# Nanobody mutations against a DUF2591 domain-containing protein

The target was a DUF2591 domain-containing protein from *Paraburkholderia fungorum*.

Target sequence: MDAFIDCLIYLDVPAAEMTTVHVSPNETLEIQVGVGLKVAAVYKTLDGWIADPDCAYWYGREGDTRYIWASAEPGGLLFCGRVESSLWSGWLTVLCARLSLVLGREVHDAEM

Starting nanobody, numbered sequentially along the chain: QVQLVESGGGLVQAGGSLRLSCGASGTGLSIIYMGWYRQASGKQRELVASITSSGRIQYADSVKGRFTISRDNAKNTVYLQMNSLKPEDTAVYYCKALILSGGRYAFYWGQGTQVTVSS

Predicted structure:
């Protein structure tokens, strides 16, 4: 039987992370905006995505039987929710893989 | 070495108030996330309220309008103001925090504080 768990993880994608690969200031600014857009694009690909103008949600919102939300913090991306254990494991694996692909580096649990 | 210490629990009559505190001991640390959880006898632990360093706040539906979470970054302390308490709020209350200390992130649990609401 697959139990519901309180889910909480912090991924090492700092809000201020910058990768400067362009020869002009405008392209550097585009990379900063592009990183945020790449993360947002990955979010929309994860199962359960809910279009909400203010917050990233999957499966539900606070108070629902299933939910996951994300928050961008200065040192990383925080994910908090309550879902079945197997759902969390699979969802998180896909999230980390897709973030790693679009960012061009491995994304890790910041605790590690 | 970081330790989380809860305080402020106790016995209170229904309709009363308590203020819980969760303080992080240590120097040069920052609280990135703090969640208050509770576990009533024979039940699973449940999230009550949480706050992040960016100011995102979450409440369980059962406590909205009655409980308020806040933080004091200067004291590395997070508070849970519990008003209009009901017997069903009786539980051990735990804090769980994500803390940056010494360049490292780690989650910590407090030891818990008992809240008992009598009718």
């Amino acid at each position: 039987m697959d139990a519901f768990i309180d889910c909480l993880i912090y991924l090492d994608v700092p809000a201020a992370e910058m990768t400067t690969v362009h020869v002009s200031p405008n392209e550097t600014l585009e990379i900063q905006v592009g990183v945020g857009l790449k993360v947002a694009a990955v979010y929309k690909t994860l199962d359960g995505w809910i279009a909400d103008p203010d917050c990233a949600y999957w499966y539900g919102r606070e108070g629902d039987t299933r939910y996951i939300w994300a928050s961008a913090e200065p040192g990383g991306l925080l994910f908090c929710g309550r879902v079945e254990s197997s759902l969390w494991s699979g969802w998180l694996t896909v999230l980390c893989a897709r973030l790693s692909l679009v960012l061009g580096r491995e994304v890790h649990d910041a605790e590690m | 070495q970081v330790q989380l210490v809860e305080s402020g629990g106790g016995l209170v009559q229904a309709g009363g108030s308590l203020r819980l505190s969760c303080g992080a001991s240590g120097t040069g640390l920052s609280i990135i996330y703090m969640g208050w959880y509770r576990q009533a006898s024979g039940k699973q632990r449940e999230l009550v309220a949480s706050i992040t360093s960016s100011g995102r706040i979450q409440y369980a539906d059962s406590v909205k309008g009655r409980f308020t979470i806040s933080r004091d970054n200067a004291k590395n302390t997070v508070y849970l103001q519990m008003n209009s308490l009901k017997p069903e709020d009786t539980a051990v209350y735990y804090c769980k925090a994500l803390i940056l200390s010494g360049g490292r992130y780690a989650f910590y649990w407090g030891q818990g504080t008992q809240v008992t609401v009598s009718s």

All structures and binding outcomes here are computed predictions, not measurements.

## L29F/Q58L

The binder was altered by L29F/Q58L, and its predicted grip on the target was greatly loosened. No reliable pose emerged. In the binder's CDR2, Q58 had packed against target E62 and W69 and hydrogen-bonded to Y67 and W69, while L29 in CDR1 had no steady contact. Leucine cannot make those side-chain bonds, which pointed to Q58L, although the mutations were not separated. The starting design remained the running best.

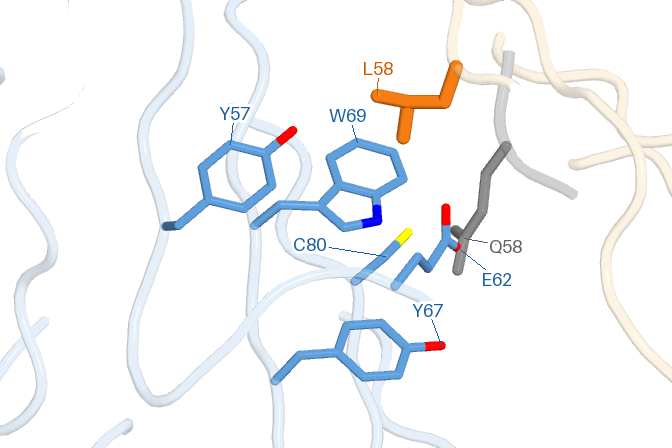
Q58L beside target Y57, E62, Y67, W69 and C80, with the old side chain gray, the new one orange and target residues blue. Here and below, any dashes link polar atoms that lie close in one sampled model; the text follows the consensus of the predictions, so the two can differ.

## F107L

Against the running best, the F107L mutant lost on predicted affinity. F107 in CDR3 had rested on target strand residue L8 and made a backbone hydrogen bond to E111. Leucine only grazed both, and binder K96 also lost its contact with L8. The large ring probably filled this space and held the backbone in bonding position. The mutation was dropped.

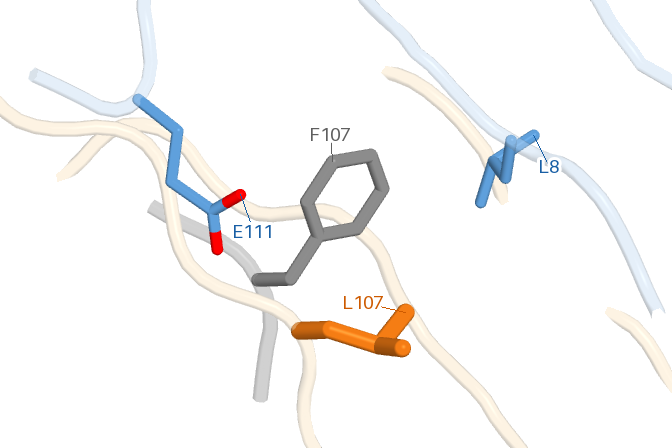
F107L with target L8 and E111.

## S50D/F107V

S50D/F107V rendered the binder less sticky toward the target in the model and was set aside. Valine, like leucine, scarcely reached target L8 and E111, consistent with a need for bulk at 107. At CDR2 position 50, aspartate brushed target W69 as lightly as serine had. Binder Y33 gained contact with target C80, but Q58 lost its hydrogen bonds to Y67 and W69, so either mutation could have contributed.

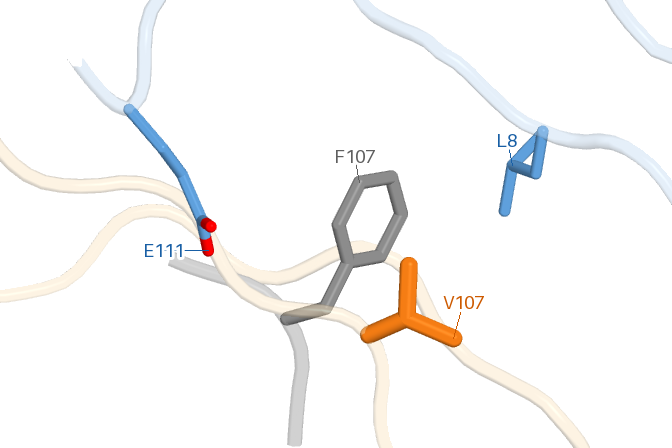
F107V with target L8 and E111.

## Y33Q/R56W

Y33Q/R56W was evaluated next, and the result was predicted to be a far looser binder than the running best. It had no dependable pose and was discarded. Y33 in CDR1 had covered target L8 and L78. R56 in CDR2 had lain against target C55 and W69, hydrogen-bonded to Y57 and formed a salt bridge with E62. Glutamine removed a ring from a hydrophobic patch and tryptophan removed a complementary charge; either could explain the loss.

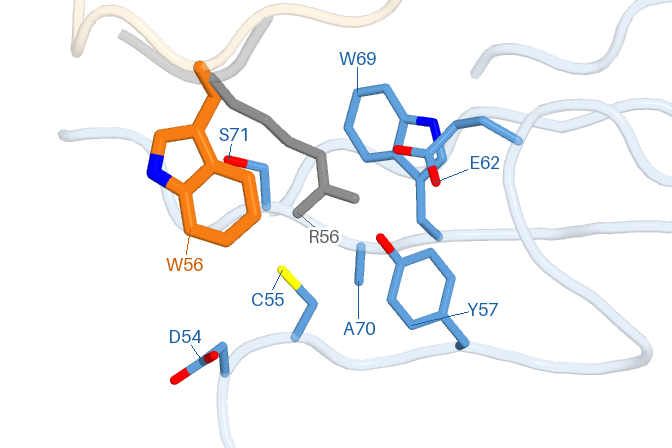
R56W, laid onto the earlier design's pose, with target C55, Y57, E62 and W69 among the residues drawn.

## Y33F/Y105I

Introducing Y33F/Y105I weakened the binder's predicted hold, so the pair was not kept. Phenylalanine preserved the packing of position 33 on target L8 and L78, suggesting that the ring supplied those contacts. In CDR3, Y105 had spanned target Y10 and A110, whereas the shorter isoleucine reached only Y10. That made Y105I the likelier cause, though it was not tested alone.

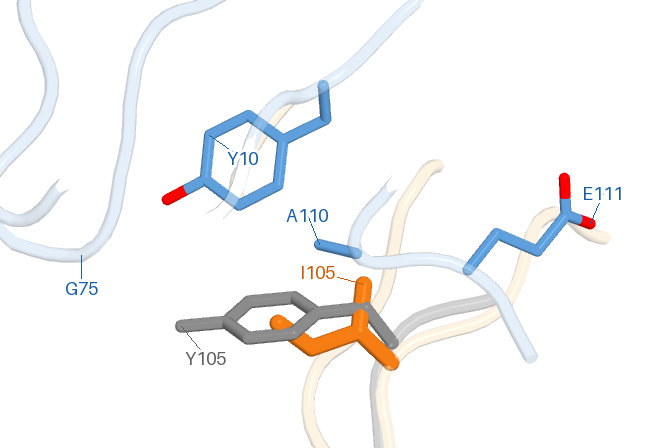
Y105I with target Y10, G75, A110 and E111.

## S50D/S54R

The S50D/S54R mutant fell far behind the running best on predicted affinity and was dropped. Binder S54 in CDR2 had hydrogen-bonded to target S71 and, through both side chain and backbone, to E73. Arginine instead packed on A72 and E73 and bonded to the A72 backbone. The pose shifted, binder D50 grazed target C80 rather than W69, and F107 lost its backbone bond to E111. Even beside a glutamate, a long cation seemed a poor substitute for a small hydroxyl, though S50D may have shared the blame.

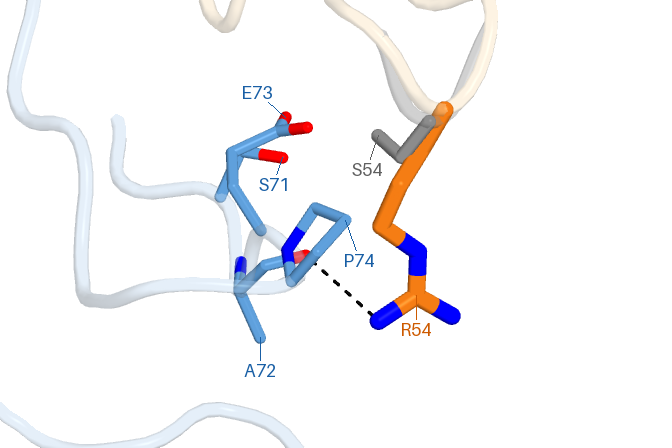
S54R with target S71, A72, E73 and P74.

## R56N/L98I

In the model, R56N/L98I made the binder much less sticky and was not retained. No trustworthy pose was found. Asparagine lacks the charge and reach that binder R56 had used at target E62 and Y57. In CDR3, L98 had packed on target Y10, a fit that isoleucine's branching near the backbone might disturb. Removing the arginine was the more drastic chemical change, but its effect was not isolated.

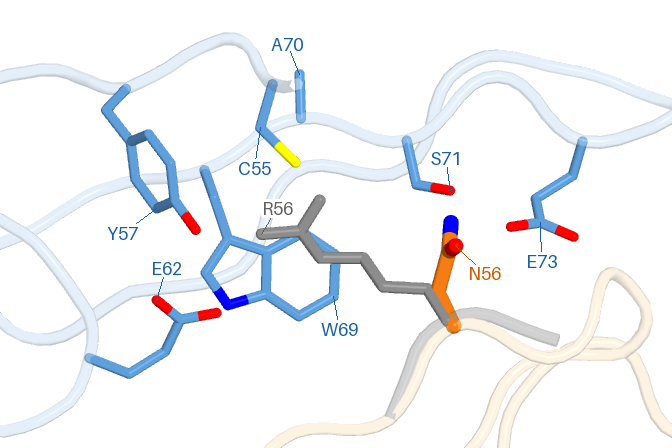
R56N, laid onto the earlier design's pose, with target C55, Y57, E62 and W69 among the residues drawn.

## S54E/Y105F

With S54E/Y105F, the nanobody was expected to bind far more loosely than the running best, which stayed in place. Its pose was uncertain. Glutamate at binder position 54 replaced a hydrogen-bond donor to target E73 with a like charge, inviting repulsion. Y105F kept the ring that had met target Y10 and A110 and looked milder, although the lost hydroxyl could also have mattered.

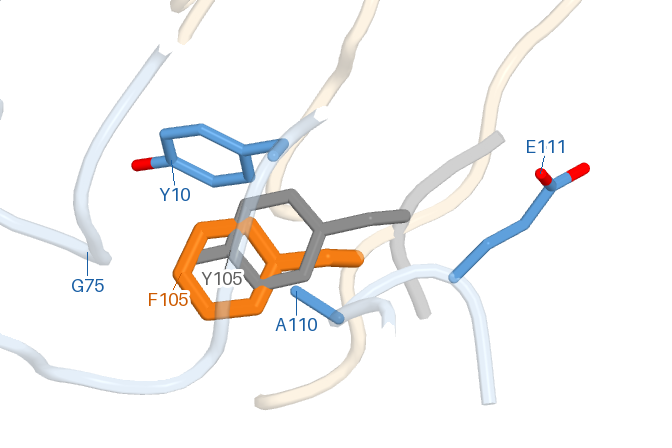
Y105F, from S54E/Y105F, with target Y10, G75, A110 and E111.

## T52V/Y105F

The binder was changed by T52V/Y105F, which sharply loosened its computed grip. The mutant gave no credible pose and was discarded. T52 in CDR2 had both packed against target E73 and hydrogen-bonded to it. Valine has nearly the same shape but no hydroxyl, so it may have left that carboxylate short of a partner. Because Y105F was shared with the previous mutant, it remained a possible cause of both losses.

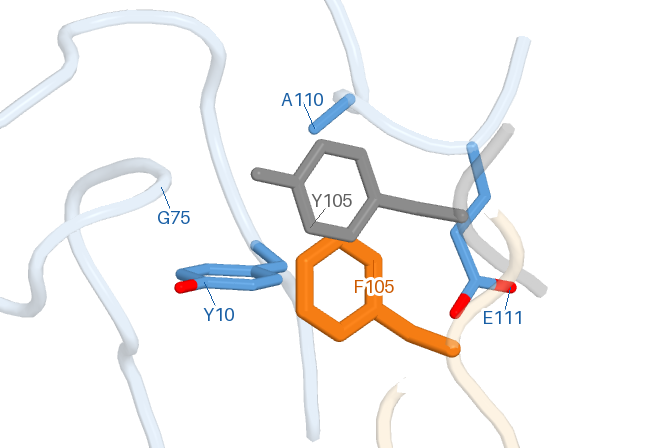
Y105F, from T52V/Y105F, with target Y10, G75, A110 and E111.

## Q58D/A106Y

Compared with the running best, Q58D/A106Y lost heavily on predicted affinity and was set aside. The model could not place it reliably. Aspartate shortened binder residue 58, which had reached target Y67 and W69, and put a negative charge near E62. In CDR3, A106 had only skimmed target E111, and tyrosine may have been too bulky there. The two effects could not be told apart.

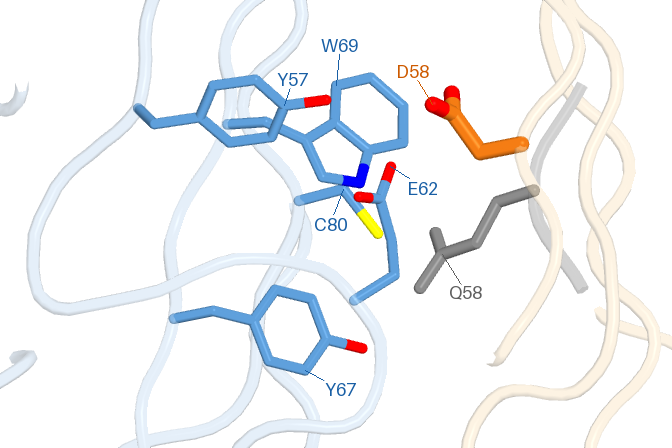
Q58D with target Y57, E62, Y67, W69 and C80.

## Y33F/K96L

Y33F/K96L left the binder far less sticky in the prediction and was dropped. There was no convincing pose. Y33F had earlier preserved its packing on target L8 and L78, so suspicion fell on K96L in CDR3. Binder K96 had also packed on L8, which might seem to suit leucine. The old contacts therefore did not explain the result, though lysine's length or charge may have mattered.

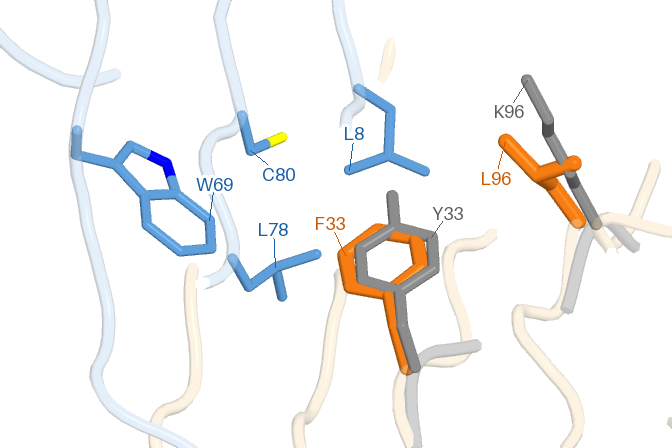
Y33F and K96L with target L8, W69, L78 and C80.

## R56L/Q58Y

The next mutant carried R56L/Q58Y and was predicted to bind much more weakly than the running best. It lacked a dependable pose and was not kept. Leucine could not reproduce binder R56's salt bridge to target E62 or its hydrogen bond to Y57. Tyrosine was probably too large to copy Q58's bonds to Y67 and W69. Both changes stripped well-placed polar groups from the same part of the interface.

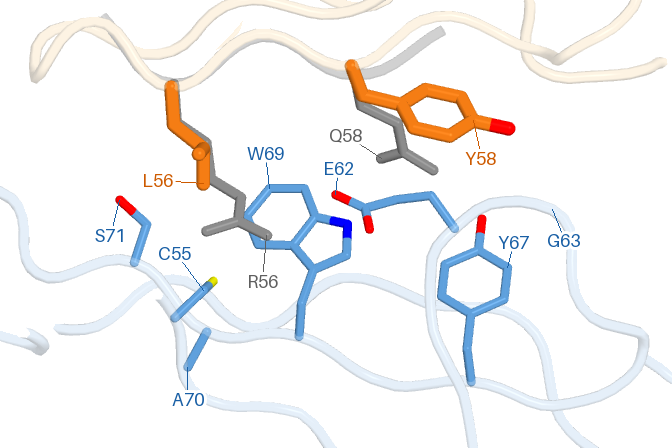
R56L and Q58Y with target C55, E62, Y67 and W69 among the residues drawn.

## S53Y

The binder was altered by S53Y alone, and its predicted grip was tightened. S53 in CDR2 had hydrogen-bonded to target E73 through its side chain and backbone. Tyrosine gave up those bonds and packed on the neighboring loop residue P74, while binder S54 lost its bond to target S71. Aromatic rings pack well against proline, and this contact apparently outweighed the losses, perhaps because binder T52 and S54 still served E73. The S53Y design became the running best.

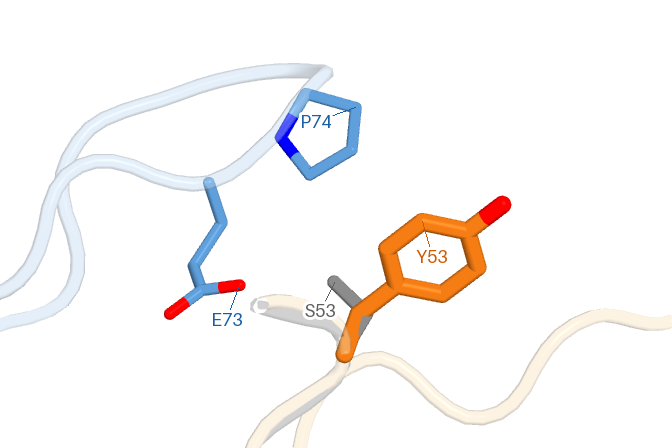
S53Y with target E73 and P74.

## T52P/Q58H

Against the new running best, T52P/Q58H lost by a wide margin on predicted affinity and was discarded. Proline at binder position 52 still packed on target E73 but could not hydrogen-bond to it. Q58 had packed on target E62 in this background; histidine added a hydrogen bond to E62 and packing on Y57 and W69. Binder Q44 also gained packing on target R82, and G55 a backbone bond to E73.

However, binder I32 left E73, and R56 lost both its E62 salt bridge and its packing on W69. The new contacts seemed a poor exchange for these, whichever mutation was responsible.

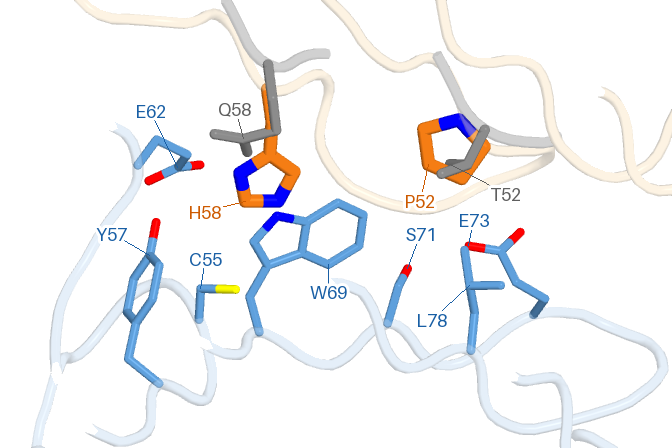
Q58H and T52P with target Y57, E62, W69 and E73 among the residues drawn.

## Y33Q

By itself, Y33Q made the modeled binder much less sticky, and it was dropped. No reliable pose remained. Binder Y33 had covered target L8 and L78, contacts that phenylalanine had been able to keep. A flexible, polar glutamine probably could not replace a ring on these two leucines. This mutation might thus have accounted for the earlier Y33Q/R56W result without any help from R56W.

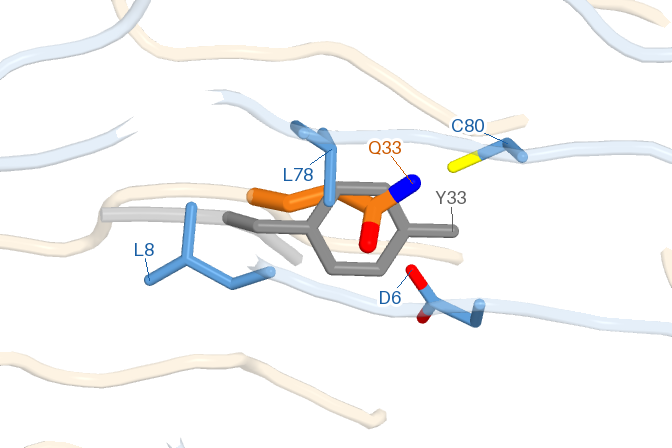
Y33Q with target D6, L8, L78 and C80.

## Q58Y/Y105N

When Q58Y/Y105N was evaluated, the predicted binding was far looser than that of the running best, which was retained. Tyrosine at binder position 58 packed on target E62 as glutamine had. Asparagine at 105, like isoleucine before it, kept target Y10 but lost A110. Binder Y33 gained target C80, but framework Y37 left D6, framework Q44 lost its hydrogen bond to R82, and F107 lost its bond to E111. The scattered losses suggested poorer seating overall, attributable to neither mutation alone.

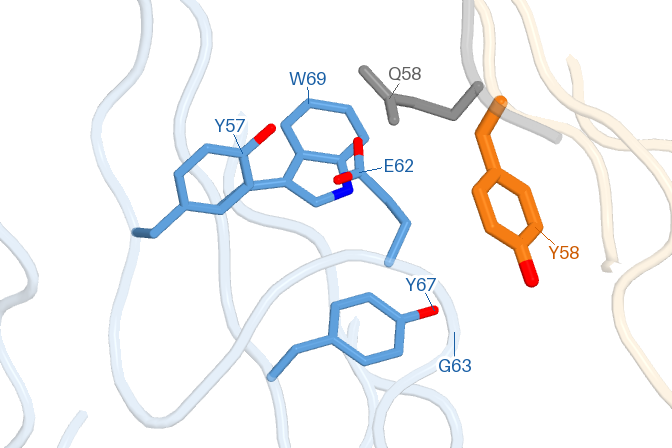
Q58Y with target Y57, E62, G63, Y67 and W69.

## L29V/F107W

Introducing L29V/F107W strengthened the binder's predicted hold. Binder F107 had packed on target L8 and E111. Tryptophan reached across L8, I9 and L78 while keeping the backbone bond to E111. Binder Y33 also gained contact with target C80, and T52 with L78. Neither leucine nor valine at 29 made steady contact. The larger ring was thus the likely source of the gain, in keeping with the losses seen with smaller residues at 107, though L29V was not separated from it. Both joined S53Y in the running best.

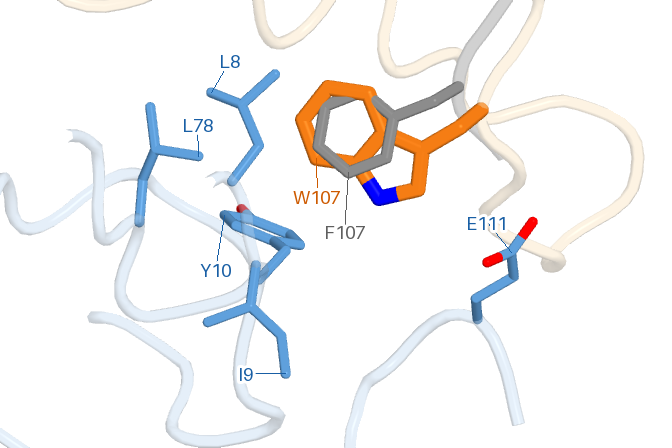
F107W with target L8, I9, Y10, L78 and E111.

## M34L/S50N

Against the running best, the M34L/S50N mutant won on predicted affinity, and both mutations were kept. CDR1 position 34 had no steady target contact before or after. Binder S50 had grazed target W69, and asparagine grazed both W69 and C80. Binder Y33 lost its packing on C80, and R56 lost a hydrogen bond to the backbone of target A70. These contacts did not explain the gain; subtler packing within the nanobody was one possibility.

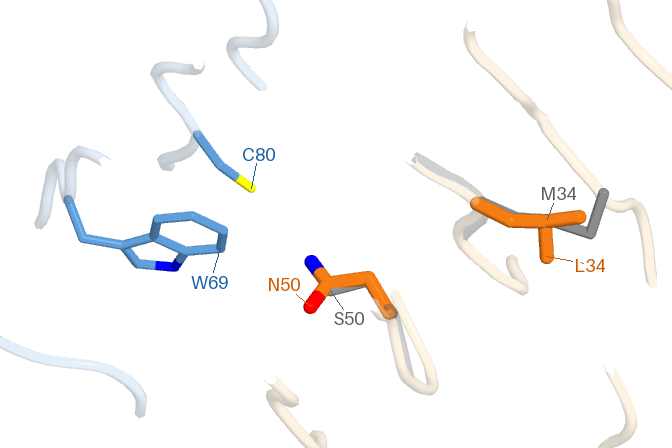
S50N and M34L with target W69 and C80.

## L29V/M34L/S50N/S53Y/F107W

This combination was the best design overall. It was predicted to bind far better than the starting nanobody, with a confidently modeled interface.

Final sequence: QVQLVESGGGLVQAGGSLRLSCGASGTGVSIIYLGWYRQASGKQRELVANITYSGRIQYADSVKGRFTISRDNAKNTVYLQMNSLKPEDTAVYYCKALILSGGRYAWYWGQGTQVTVSS

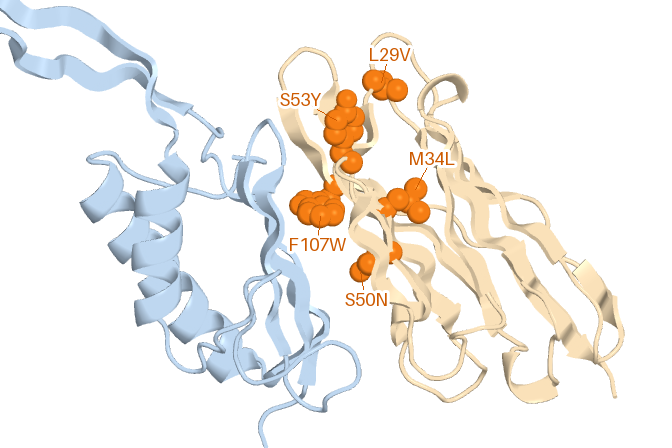
The final complex, with the target pale blue, the binder pale orange and the side chains that differ from the start as orange spheres.

## What the target wants from a binder

The predictions favored large aromatic side chains over the target's hydrophobic strand residues. Binder Y33 covered L8 and L78, and W107 covered L8, I9 and L78 while its backbone bonded to E111. K96 added packing on L8, and I32, L98 and Y105 gathered around target Y10, with Y105 also reaching A110. The clearest things to avoid were glutamine at 33 and leucine at 107, each tested alone.

Around target E73, the models favored small hydroxyl residues at binder positions 52 and 54, with tyrosine at 53 packing on P74. Beside target Y57, E62, Y67 and W69, they favored R56 for its charge and reach and Q58 for its hydrogen bonds. Every mutant that replaced T52, S54, R56, Q58, K96, L98 or Y105 was predicted to bind worse, although each carried a second mutation.

V29, L34 and N50 came with predicted gains but had no demonstrated individual role, and both mutants with aspartate at 50 fared worse. Overall, the predictions favored keeping the polar partners of target E62 and E73 while extending aromatic coverage over P74 and the L8, I9 and L78 patch.